# A nanobody interface on carbon monoxide dehydrogenase

The target is a carbon monoxide dehydrogenase from Chloroflexota, possibly a single domain of the protein.

Target sequence: MILKDSFTVDAPLEDVWAFLQDIPRLSACIPGIEEVEEIEPDVYRGVMKVKVGPLSAKFSGQVKVLERVAPERLVALVEGEDHSSASSAKATFKGVLTREKNGTRLEYETDVSMRGRLAQFGFAVIRGTAKKMTGIFAKNMQEALKS

Starting nanobody (VHH) sequence: EVQLVESGGGLVQPGGSLRLSCAASGRTSSLFMMAWFRQAPGQEREFVAGIIVGSGRTLYADSVRGRFTNSRDNSKNTLYLQMNSLRAEDTAVYYCAASKRYSLSRLGKSDGYNYWGQGTLVTVSS

The site on the target comprises helical residues Ile23, Pro24, Arg25, Ser27 and Ala28, loop residue Ile33, and a strand running through Glu34, Glu35, Val36 and Glu37. Both chains are numbered sequentially, without antibody conventions. Nothing here is measured: all structures and effects on binding are computed.

Initially, the binder's CDR3 lies along the strand, making backbone hydrogen bonds from Tyr102 to Val36 and from Leu104 to Glu34. Binder Arg101 and Arg27 form salt bridges with target Glu37 and Glu38, respectively, while Phe32 of CDR1 bridges helix and strand. Substitutions are always in the binder, and each variant is made from, and compared with, the running best.

## CDR3 along the strand

The first variant, Y102L, replaces a tyrosine that lies against target residues Ile33 through Val36. Predicted affinity increases, and this becomes the running best. Leu102 keeps the backbone hydrogen bond, but its packing narrows to Val36. A compact aliphatic side chain may suit that valine better than a ring spread along the acidic strand.

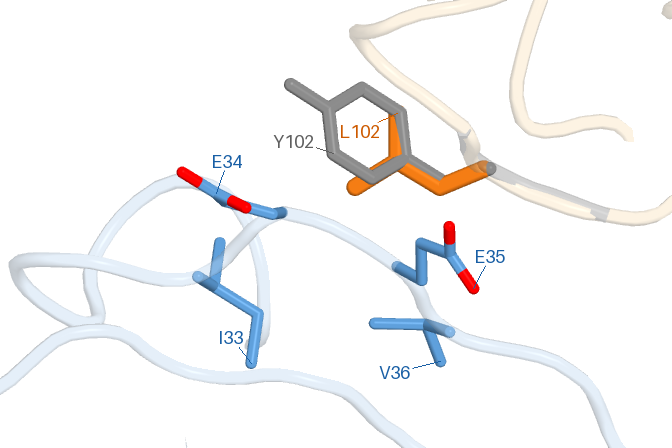
Y102L beside target Ile33, Glu34, Glu35 and Val36, with the old side chain gray, the new one orange and the target's residues blue. Throughout, dashed lines are the polar contacts of just the one model drawn; the text counts only contacts that most of the models share.

## CDR1 and its neighboring loops

L31S replaces a CDR1 leucine that only grazes target Pro24. The result is a decrease in predicted affinity. Ser31 is equally peripheral, and binder Leu102 gains contact with target Ile33, so the contacts do not explain the loss.

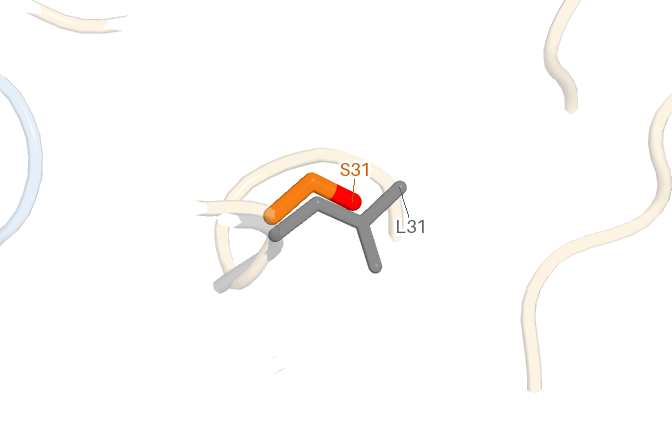
L31S, with no target residue near enough to be drawn.

F32L and G54R come together. Phe32 rests on target Ile23, Pro24 and Val36, while Gly54 of CDR2 lightly brushes Pro24, Arg25 and Ala28. Predicted affinity decreases sharply, and no reliable binding arrangement emerges. Leucine may underfill the hydrophobic patch, or arginine may crowd the helix and repel Arg25; the effects cannot be separated.

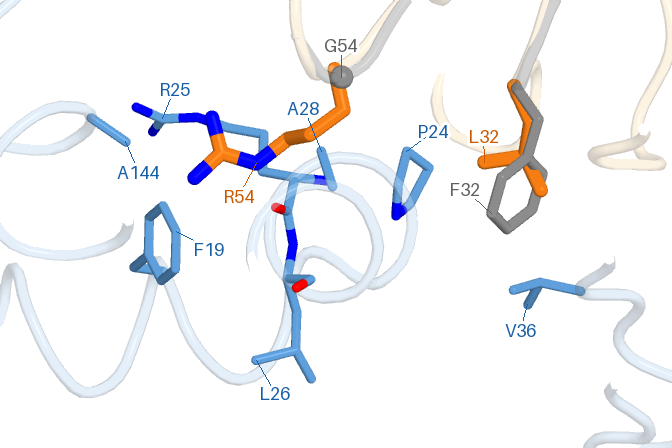
F32L and G54R laid onto the earlier design's pose, near target Pro24, Arg25, Ala28 and Val36.

The next variant pairs F32Y, on the same patch, with S103H, at a CDR3 serine in marginal contact with target Glu34 and Glu35. Predicted affinity is essentially unchanged, so neither is kept. Tyr32 retains the phenylalanine's partners, His103 leans on Glu35, and Leu102 reaches Ile33. Preserving the six-membered ring probably preserves the fit.

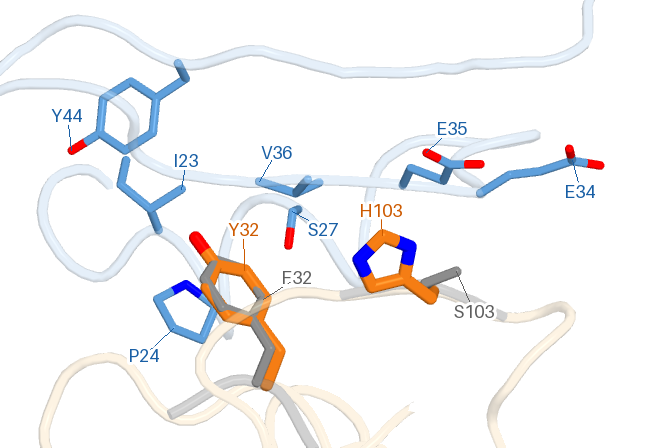
F32Y and S103H with target Ile23, Pro24, Glu34, Glu35 and Val36.

## CDR2 beside the helix

S55N and K100T alter a CDR2 serine that just reaches target Ala28 and a CDR3 lysine that skims Val36. The pair increases predicted affinity and joins Y102L in the running best. Asn55 settles against Ala28, Thr100 makes no persistent target contact, and Leu102 adds Ile33. The longer asparagine may close a gap at the helix, or losing the lysine may help CDR3 settle, but neither substitution is tested alone.

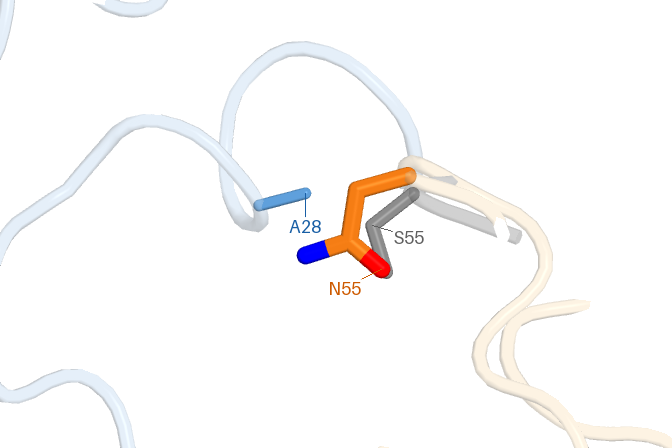
S55N beside target Ala28.

## Between helix and strand

F32A removes the ring from target Ile23, Pro24 and Val36, accompanied by S103H at the serine near Glu34 and Glu35. A large decrease in predicted affinity follows, and the complex cannot be modelled with confidence. Because His103 was tolerated alongside Tyr32, the likelier cause is the space that alanine leaves over the patch.

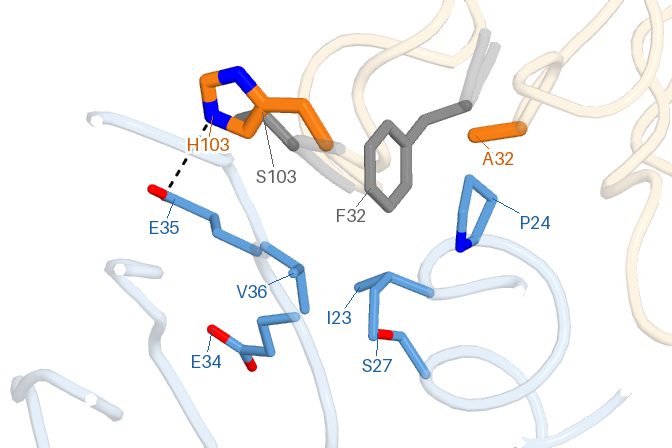
F32A and S103H with target Ile23, Pro24, Glu34, Glu35 and Val36.

The same two positions, with the same original contacts, next receive F32V and S103Q. Predicted affinity decreases steeply, with no dependable pose. Valine is hydrophobic but may be too short to span helix and strand, although glutamine could share responsibility.

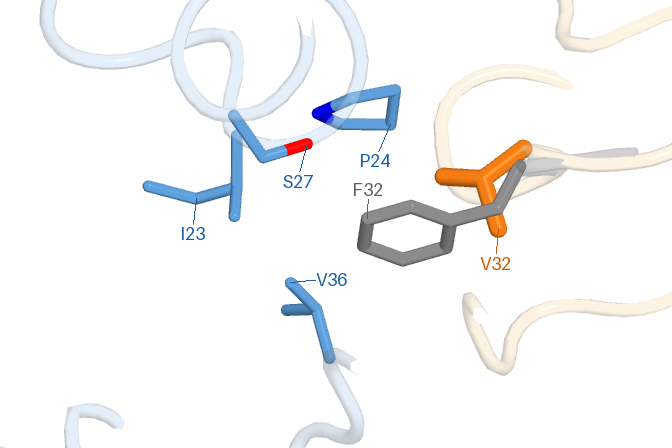
F32V laid onto the earlier design's pose, with target Ile23, Pro24, Ser27 and Val36.

L102K replaces the leucine that now contacts target Ile33 and Val36 and hydrogen-bonds to the latter's backbone. This greatly decreases predicted affinity, leaving the nanobody's placement uncertain. Despite the nearby glutamates, the side chain's immediate partners are nonpolar, and burying a charge against them is probably costly.

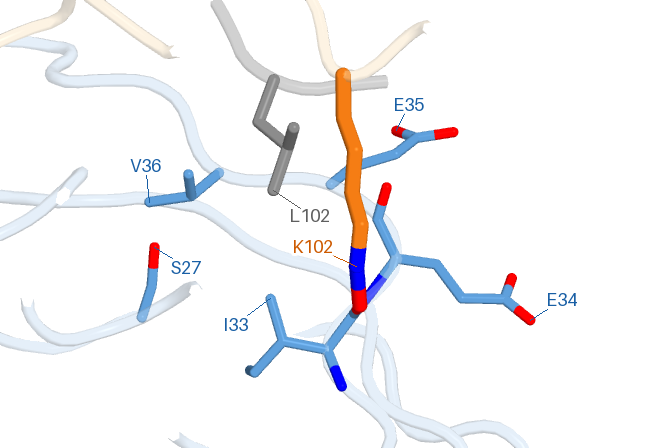
L102K with target Ser27 and Ile33 through Val36.

L102I exchanges that leucine, seated on Ile33 and Val36, for its isomer. Here too the decrease in predicted affinity is large, and no credible pose is found. Isoleucine branches next to the backbone, unlike leucine or tyrosine, which may hinder packing or the adjacent hydrogen bond. Hydrophobicity alone appears insufficient.

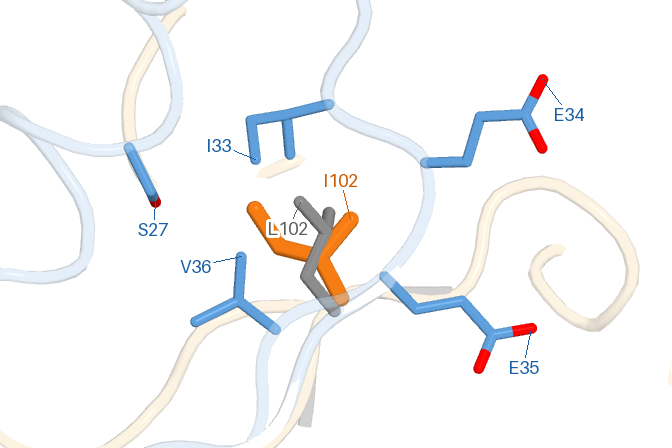
L102I with target Ser27 and Ile33 through Val36.

F32Y, now alone, adds a hydroxyl to the ring on target Ile23, Pro24 and Val36. Predicted affinity holds about level, and Phe32 stays. Tyrosine contacts the same residues, suggesting that the hydroxyl is accommodated without contributing. By inference, S103H was also roughly neutral in their earlier pairing.

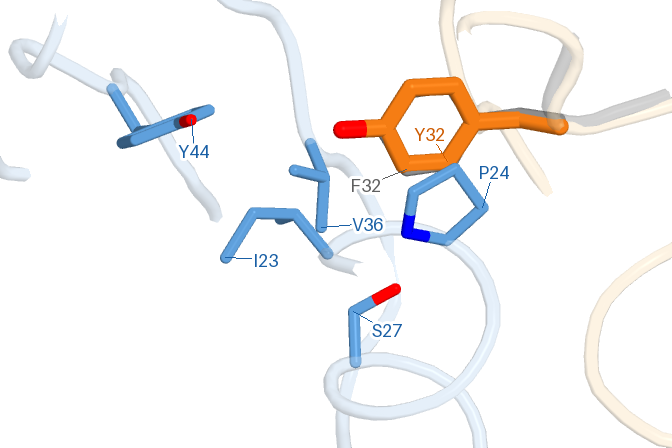
F32Y with target Ile23, Pro24, Ser27, Val36 and Tyr44.

## The helix face and the strand's edge

F32L, at the ring covering target Ile23, Pro24 and Val36, is combined with L104W, at a leucine that packs against Glu34 and hydrogen-bonds to its backbone. Predicted affinity decreases substantially. Leu32 holds only Pro24, while Trp104 keeps the hydrogen bond but loses the packing. Both losses plausibly contribute, and the first supports the idea that leucine cannot span the patch.

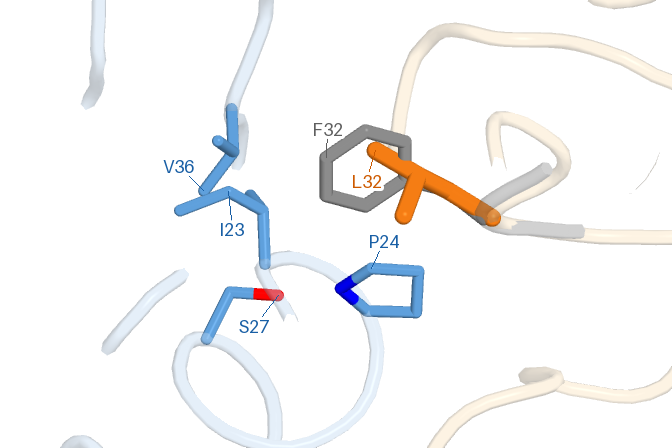
F32L with target Ile23, Pro24, Ser27 and Val36.

L31D puts a negative charge in place of the leucine at the fringe of target Pro24. Predicted affinity decreases, although Asp31 makes the same faint contact. Since serine also fares worse, leucine may support the shape of CDR1, something the target contacts cannot establish.

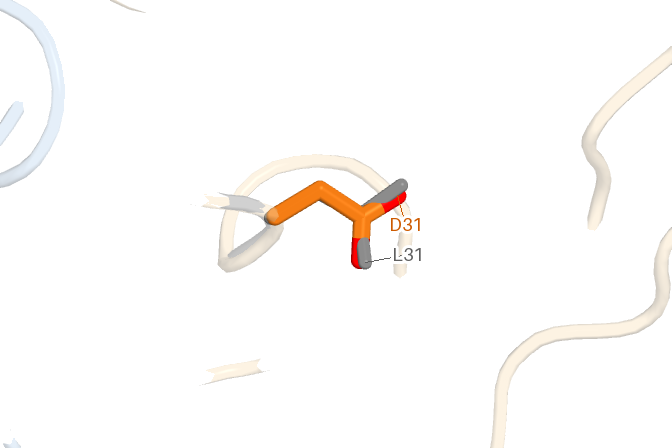
L31D, with no target residue within drawing range.

F32V is next paired with G54D, changing the ring on target Ile23, Pro24 and Val36 and the glycine close to Pro24, Arg25 and Ala28. The variant shows a severe decrease in predicted affinity and has no trustworthy pose. Aspartate might complement Arg25, but any benefit could be masked by the shortened residue 32. Alternatively, position 54 may lack room for a side chain.

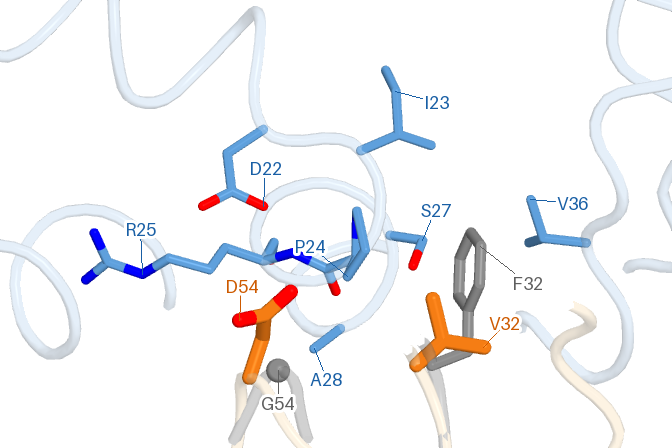
F32V and G54D laid onto the earlier design's pose, near target Ile23, Pro24, Arg25, Ala28 and Val36.

L104F places a ring where leucine meets target Glu34 through both packing and a backbone hydrogen bond. Predicted affinity decreases. The bond survives, but Phe104 packs against Ile33 instead, and binder Leu102 loses that partner. The bulkier residue seems to compete with Leu102 for the same surface.

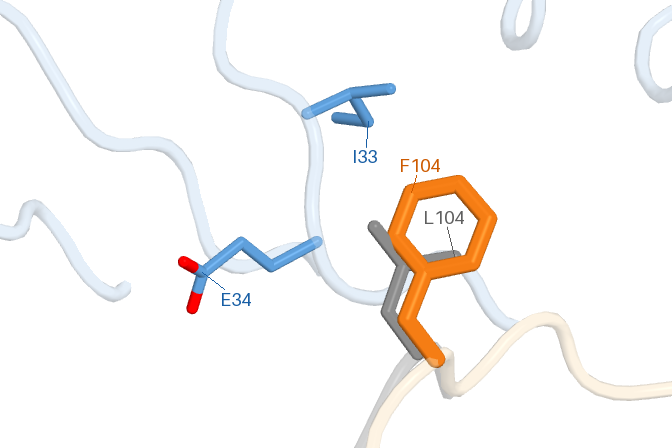
L104F with target Ile33 and Glu34.

F32W enlarges the ring lying on target Ile23, Pro24 and Val36. The decrease in predicted affinity is large. Trp32 keeps those partners and adds Ser27, yet Leu102 loses Ile33. The indole may be too large to fit without disturbing CDR3, so broader contact need not mean a better interface.

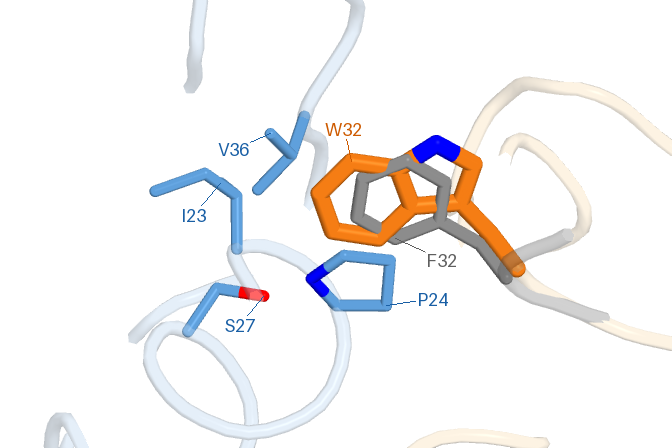
F32W with target Ile23, Pro24, Ser27 and Val36.

## The interface as a whole

The overall best design carries Y102L, S55N and K100T. Its predicted affinity is greatly increased over the start, and its interface is modelled with confidence.

Final sequence: EVQLVESGGGLVQPGGSLRLSCAASGRTSSLFMMAWFRQAPGQEREFVAGIIVGNGRTLYADSVRGRFTNSRDNSKNTLYLQMNSLRAEDTAVYYCAASTRLSLSRLGKSDGYNYWGQGTLVTVSS

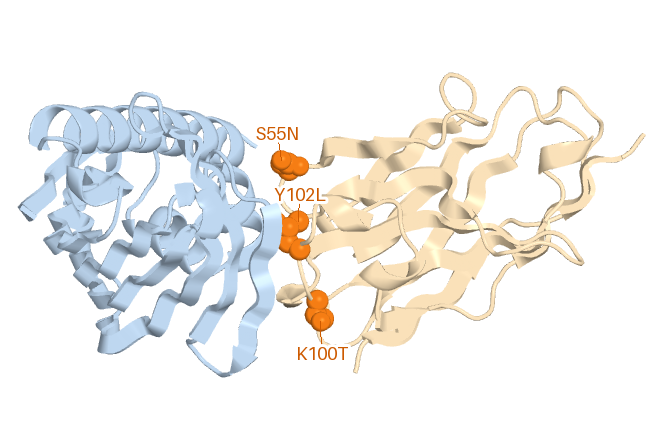
The final complex, with the target pale blue, the binder pale orange and side chains that differ from the start as orange spheres.

The predictions favor a binder with closely fitted hydrophobic side chains and backbone pairing to the target strand. Binder position 32 wants phenylalanine or tyrosine over target Ile23, Pro24 and Val36. Position 102 wants leucine against Ile33 and Val36, and position 104 leucine against Glu34, each keeping its backbone hydrogen bond. Around this core, Arg101 lies against target Glu37, Asn55 against Ala28 is favored together with Thr100, and Leu31 is worth retaining despite its slight contact.

The predictions disfavor tryptophan at 32, lysine or isoleucine at 102, larger aromatics at 104, and serine or aspartate at 31. Smaller aliphatic residues at 32 and charged residues at 54 also appear best avoided, though each was examined only alongside another substitution.